# Editing a nanobody against a Vibrio DUF2543 protein

The target is a DUF2543 family protein from Vibrio: MNESRTPQQNELMDKYYRPVNGSQQRSYDARTDLESHIMKVISKLEYSIDLFDDAIFSATEELESIDMDGQRKEDLLEVIHSLECDKSDFENQKICIERGMEEMCDRFEIETD

Starting nanobody, numbered sequentially: QVQLVESGGGLVQAGGSLRLSCGASGTTLINAYVGWYRQASGKQRELVASIYRERHIRYADSVKGRFTISRDNAKNTVYLQMNSLKPEDTAVYYCKALHFVGGSLLEYWGQGTQVTVSS

Backbone model:
């Protein structure tokens, strides 16, 4: 299996490889930590997007239930528009982060699960 | 050029089931607020169920537990599964789609489909 090494050779191998082996493990740990943090950011963005959708749905239900014309409806439409724009900004941020994470994982072989 | 087409209506006995479909052409329903409405003879049109995106759903109290709204984005279709039908569910059923585009509300209606529940 392995070529025979003397105890002295094994000691030298261990001495000079020990720092390298530790550094390799720390590099894997740092990548895993970064992936975990990025996934948390993505989850927070998803939660915010859900809240915008909740607000848009509720406001649309109010818009459909109000028989009153004029300013109330226009104000509500303006609020819905603002919510849609802000939601779109969050969706774009999520897409950018997801693409950046895909590129990072491809380059560094980081698992995305 | 947008068109909503309802189907699946008909005559059914009380306690029976029907599934209505609202198919769209010229637009997508993925991001639309879609509602099923019904209008019985001589009455005001009323909202029966609404769906927005994948999980925002609301029902009229009179149909909770009996009706289920759902969507199939691949078929660009919204469904209304109607179970345990009662004679008071007899009405013309309409689907309506709302799109929010650039601060404007675009509203589209289907032509309606008749549902008749006999005792």

All structures and binding changes here are computed predictions, not experimental observations.

## The aromatic contacts and CDR2

Does a mutant with Y33N, Y52S, G102T and L105H bind worse than the reference, the best design so far (here, the starting one)? Binder Tyr33 touches target Phe57 and Thr60 and hydrogen-bonds to Glu61, while binder Tyr52 rests against target Asp53, Ile56 and Phe57. Binder Gly102 grazes target His81, and binder Leu105 meets target Leu77.

Prediction: Yes, it binds worse. No reliable pose emerges; losing two aromatic rings is a plausible cause.

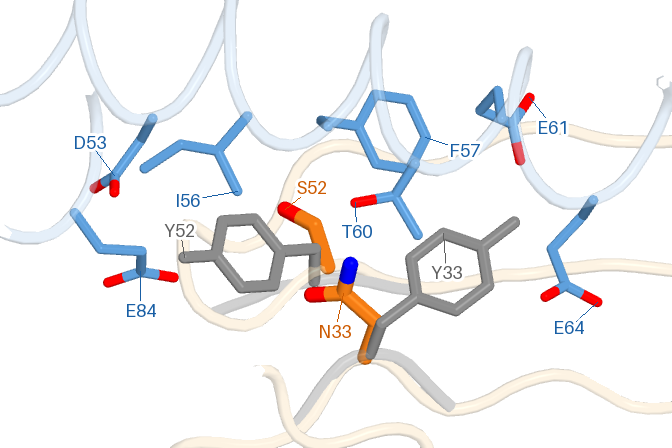
Y52S and Y33N overlaid on the reference pose near target Ile56, Phe57 and Glu61, with old side chains gray, new ones orange and target residues blue. Here and below, any dashes link polar atoms that lie close in one sampled model; the text goes by what most predictions agree on, which may be fewer bonds.

F100Y: keep or toss? Binder Phe100 lies against target Thr60 and Ile80.

Prediction: Toss; binding worsens. The mutant cannot be placed confidently, and the added hydroxyl may be hard to accommodate in this background.

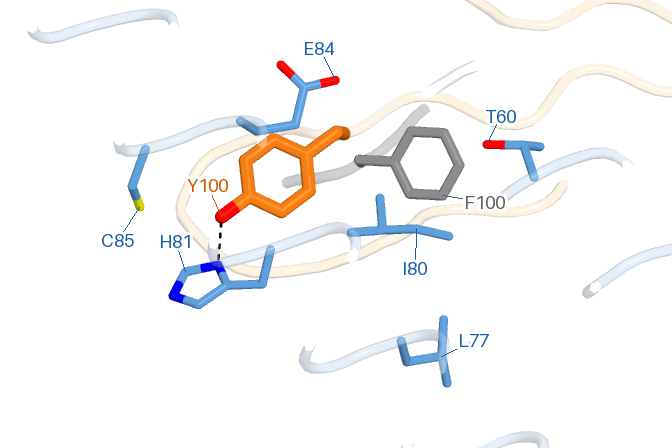
F100Y near target Thr60, Ile80 and His81.

Do Y33L and H56K improve complementarity? Binder Tyr33 and His56 both touch target Phe57. The histidine also touches target Asp53 and hydrogen-bonds to Asp54.

Prediction: No, binding worsens. Leucine cannot replace the tyrosine's hydrogen bond, but the pose is uncertain and either edit could be responsible.

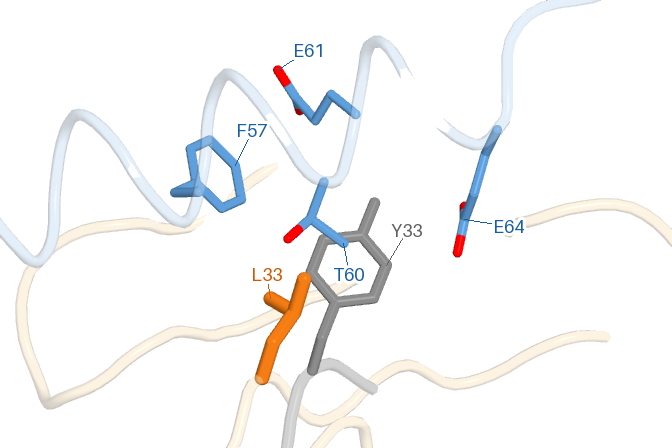
Y33L near target Phe57, Thr60 and Glu61.

How does H56N change affinity? Binder His56 bonds to both the side chain and backbone of target Asp54.

Prediction: It probably raises it greatly, making this mutant the reference. Binder Asn56 retains a hydrogen bond to target Asp54 and contact with Phe57. Binder Arg53 gains packing and a salt bridge with target Asp53, and binder Arg55 settles against target Asp50. The smaller side chain may let the loop sit closer to this acidic patch.

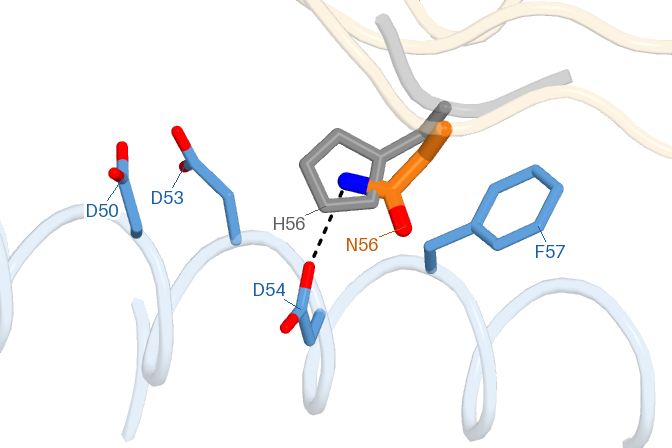
H56N near target Asp50, Asp53, Asp54 and Phe57.

## CDR3 and target His81

Is binding worse after R53K and F100Y? Binder Arg53 forms salt bridges with target Asp53 and Glu91, near the like-charged Lys87. Binder Phe100 now touches target Thr60, Leu77, Ile80 and Glu84.

Prediction: No, it binds better, and both edits join the reference. Binder Lys53 touches target Asp53 but loses the salt bridges. Binder Tyr100 hydrogen-bonds to target His81 and lies against it and Glu84. Target Glu64 gains contact with binder Tyr33 and is no longer close to binder Glu107, perhaps easing repulsion. Since F100Y alone hurt earlier, its effect may depend on H56N or R53K.

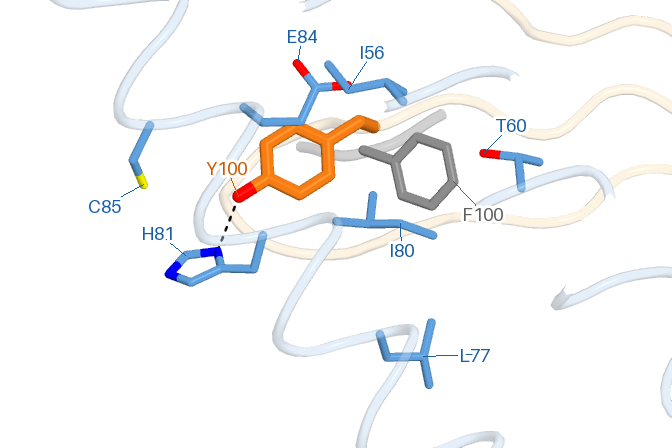
F100Y near target Ile80, His81 and Glu84.

Y100Q: keep or toss? Binder Tyr100 sets its ring against target His81 and Glu84.

Prediction: Toss; binding worsens sharply. Glutamine keeps the hydrogen bond to target His81 but loses the packing there, and binder Glu107 again approaches target Glu64. The bond alone seems insufficient without the ring.

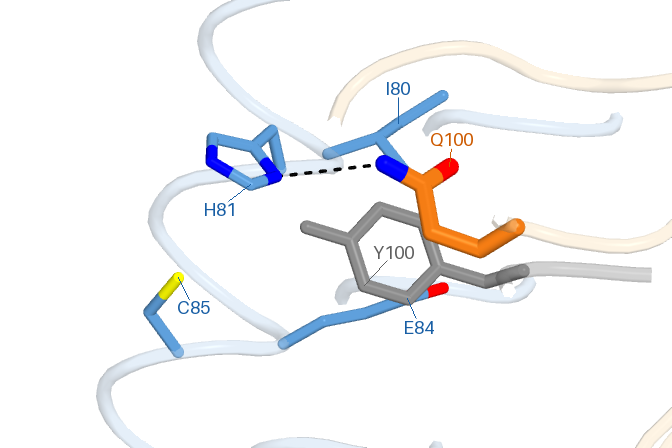
Y100Q near target His81 and Glu84.

## CDR1

Do T28I and I30S improve complementarity? Neither binder Thr28 nor Ile30 consistently touches the target.

Prediction: No, binding is about the same, and the reference stands. The replacements make no lasting contact either.

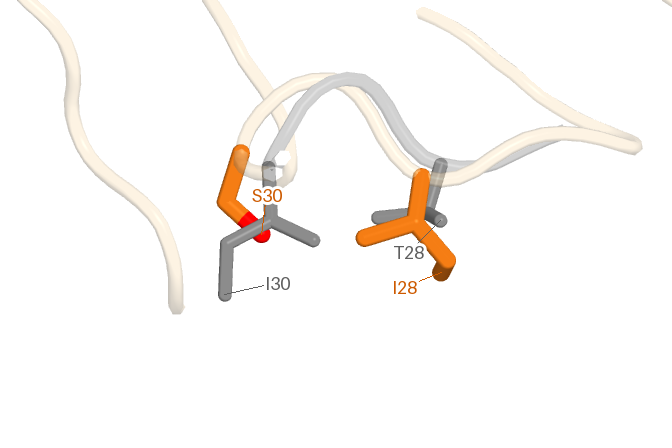
T28I and I30S, with no target residue close enough to draw.

How does T28I alone change affinity? Binder Thr28 lies outside the contact surface.

Prediction: It probably leaves it unchanged, and the edit is not kept. Isoleucine also appears out of the target's reach.

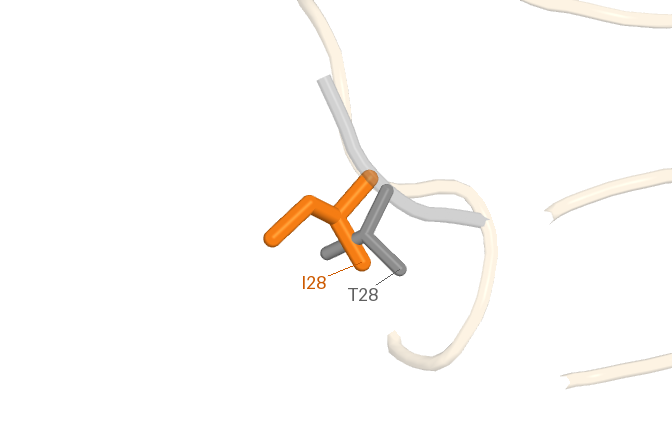
T28I, with no target residue close enough to draw.

Is binding worse after Y33F? Binder Tyr33 touches target Phe57, Thr60, Glu61 and Glu64, hydrogen-bonding to Glu61.

Prediction: Yes, it binds worse. Phenylalanine preserves most of the packing but loses that bond and the contact with target Glu64, suggesting that the hydroxyl matters.

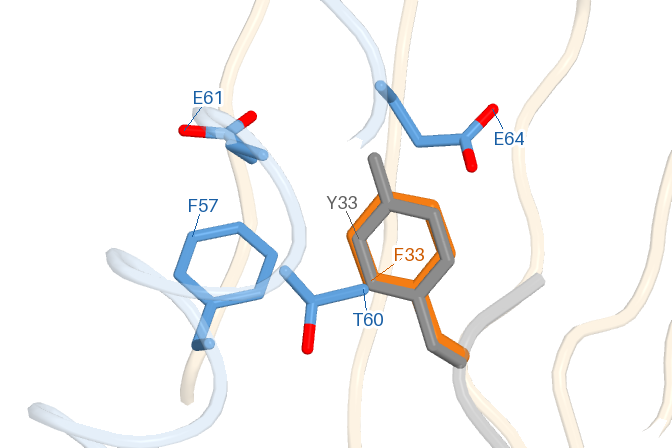
Y33F near target Phe57, Thr60, Glu61 and Glu64.

## Around target Phe57 and Leu77

S50D, Y52V, K53E and R58H: keep or toss? Target Glu61 takes a hydrogen bond from binder Ser50 and a salt bridge from binder Arg58. Binder Tyr52 and Lys53 both touch target Asp53.

Prediction: Toss; binding becomes much worse, with no dependable pose. New negative charges probably repel this acidic surface, though the lost ring and arginine may also contribute.

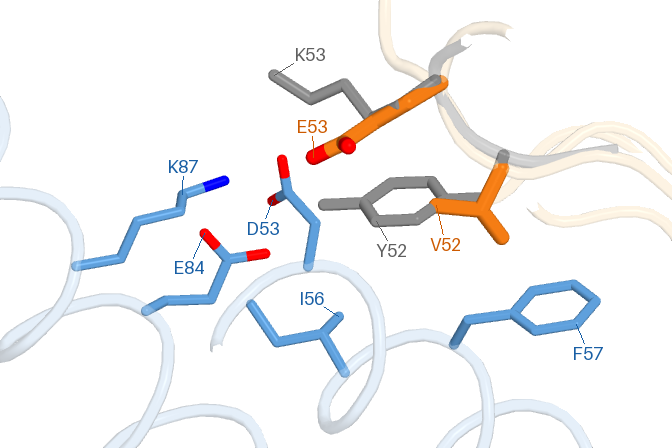
Y52V and K53E overlaid on the reference pose near target Asp53, Phe57 and Lys87.

Do Y33T, I57V, G103T and L105Y improve complementarity? Binder Tyr33 bonds to target Glu61, and binder Leu105 meets target Leu77. Binder Ile57 and Gly103 only brush target Phe57 and His81, respectively.

Prediction: No, binding worsens. Binder Thr103 reaches target Glu78 and His81, and binder Tyr105 hydrogen-bonds to target Lys73. However, binder Thr33 touches only target Thr60, and binder Tyr37 and Ser50 lose their hydrogen bonds. These losses may outweigh the CDR3 gains.

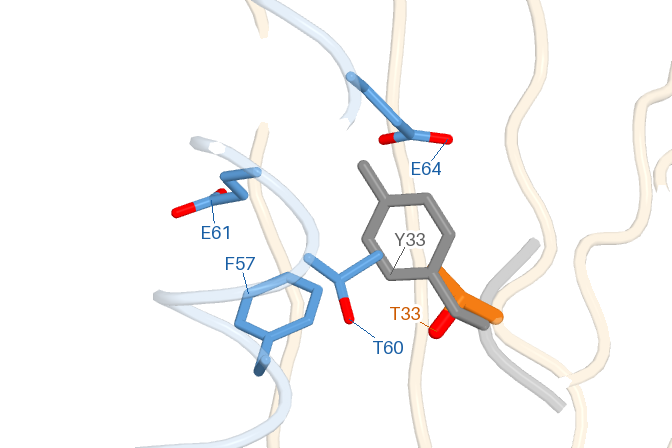
Y33T near target Phe57, Thr60 and Glu61.

How does L105F change affinity? Binder Leu105 makes a hydrophobic contact with target Leu77.

Prediction: It probably lowers it. Phenylalanine adds contact with target Ile80, but binder Glu107 moves near target Glu64. The extra bulk may shift CDR3 unfavorably.

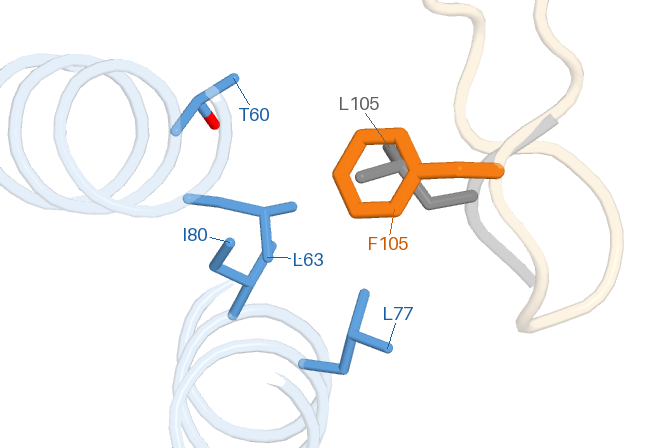
L105F near target Leu63, Leu77 and Ile80.

Is binding worse after Y52W? Binder Tyr52 fits against target Asp53, Ile56 and Phe57.

Prediction: Yes, far worse. With no trustworthy pose the cause is unclear, but tryptophan may be too large for this site.

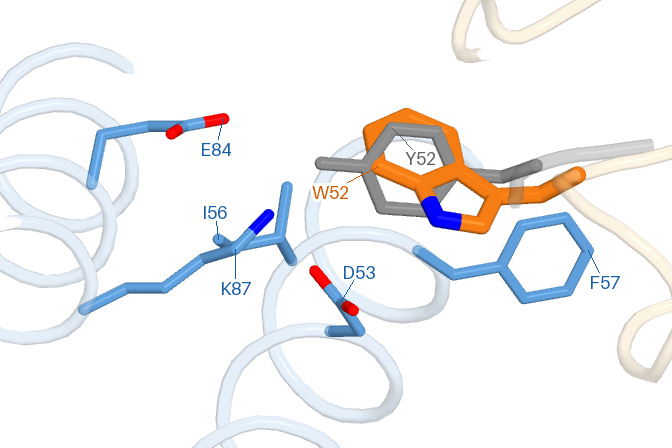
Y52W near target Asp53, Ile56 and Phe57.

S50N and Y52T: keep or toss? Binder Ser50 bonds to target Glu61, and binder Tyr52 covers target Ile56 and Phe57.

Prediction: Toss; binding worsens greatly, and the pose is unresolved. Threonine probably cannot fill the ring's space, although S50N may share the blame.

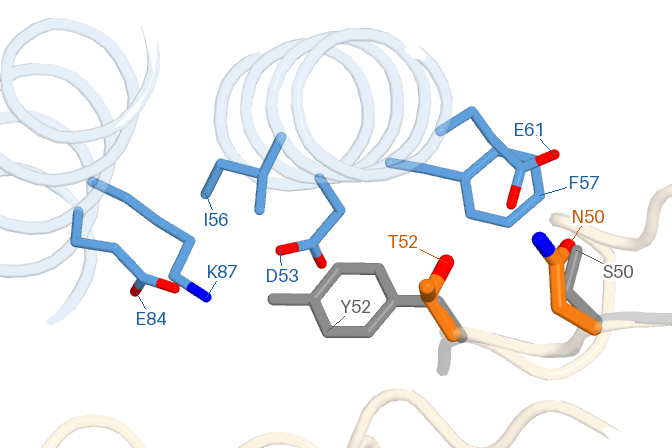
Y52T and S50N overlaid on the reference pose near target Ile56, Phe57 and Glu61.

Do Y33E and N56H improve complementarity? Binder Tyr33 and Asn56 hydrogen-bond to target Glu61 and Asp54, respectively.

Prediction: No, binding is much worse, and no convincing pose forms. Placing an acid beside target Glu61 and undoing the helpful H56N are both likely costs.

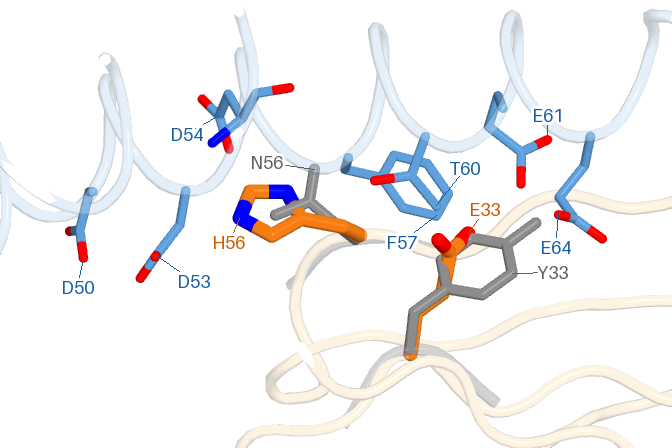
N56H and Y33E overlaid on the reference pose near target Asp54, Phe57 and Glu61.

## Loop positions in and around the interface

How do T28I, I51Y, E54P and H99L change affinity? None of the four binder residues being replaced makes steady target contact.

Prediction: They probably raise it, and all four join the reference. The new residues also lack steady contacts, so contacts do not explain the gain. Proline might stiffen CDR2, and removing a glutamate might suit the acidic target. T28I alone was neutral, and no single edit can be credited.

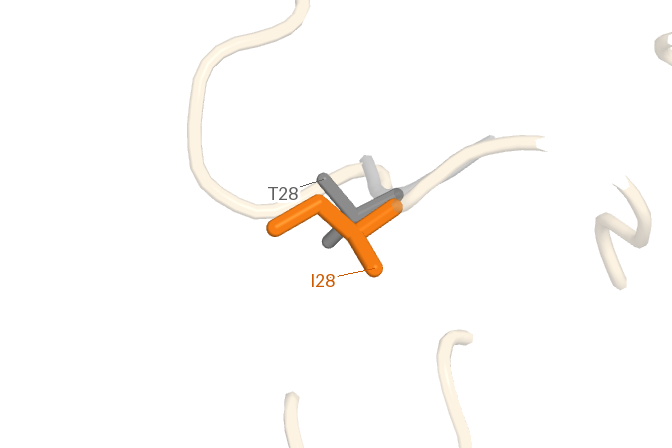
T28I, with no target residue near enough to show.

Is binding worse after Y33H, V34T, L98M and G103D? Binder Tyr33 packs against and bonds to target Glu61, and binder Leu98 touches target Glu64. Binder Gly103 skims target His81, while binder Val34 has no steady contact.

Prediction: Yes, it binds worse. Binder His33 keeps the bond to target Glu61 but not the packing. Binder Met98 adds contact with target Thr60, and binder Asp103 meets target His81, which binder Tyr100 leaves for target Thr60 and Ile80. The smaller ring or this rearrangement could be responsible.

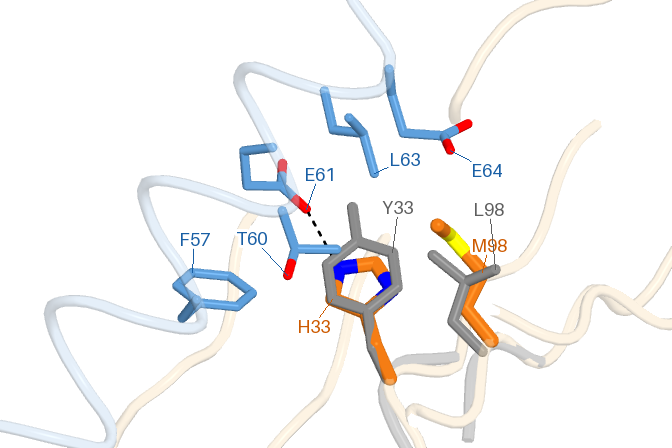
Y33H and L98M near target Thr60, Glu61 and Glu64.

## The whole interface

The best design carries T28I, I51Y, R53K, E54P, H56N, H99L and F100Y. It is predicted to bind far better than the start, with moderate confidence in its modelled interface.

Its sequence: QVQLVESGGGLVQAGGSLRLSCGASGTILINAYVGWYRQASGKQRELVASYYKPRNIRYADSVKGRFTISRDNAKNTVYLQMNSLKPEDTAVYYCKALLYVGGSLLEYWGQGTQVTVSS

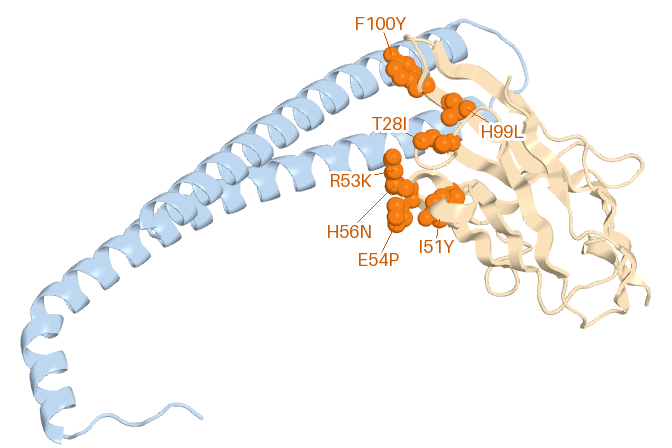
The final complex, with the target pale blue, the binder pale orange and side chains that differ from the start as orange spheres.

The predictions favor a binder that surrounds target Phe57 with well-fitted side chains and offers hydrogen-bond donors or positive charges to the nearby acids. Tyrosine suits binder position 33, supplying both a ring and a hydroxyl, and position 52, where it also bonds to target Lys87 in the final model. A compact asparagine at binder position 56 gives the clearest single gain.

Binder Arg55 pairs with target Asp50 and Asp54, binder Ser50 and Arg58 with target Glu61, and binder Tyr37 and Lys96 with target Glu64, though none of these is tested alone. In CDR3, the predictions favor leucine at 105 and, in a binder carrying Asn56 and Lys53, tyrosine at 100.

They disfavor losing the rings at binder positions 33, 52 and 100, enlarging 52 or 105, and probably adding acids opposite the target's acidic helix.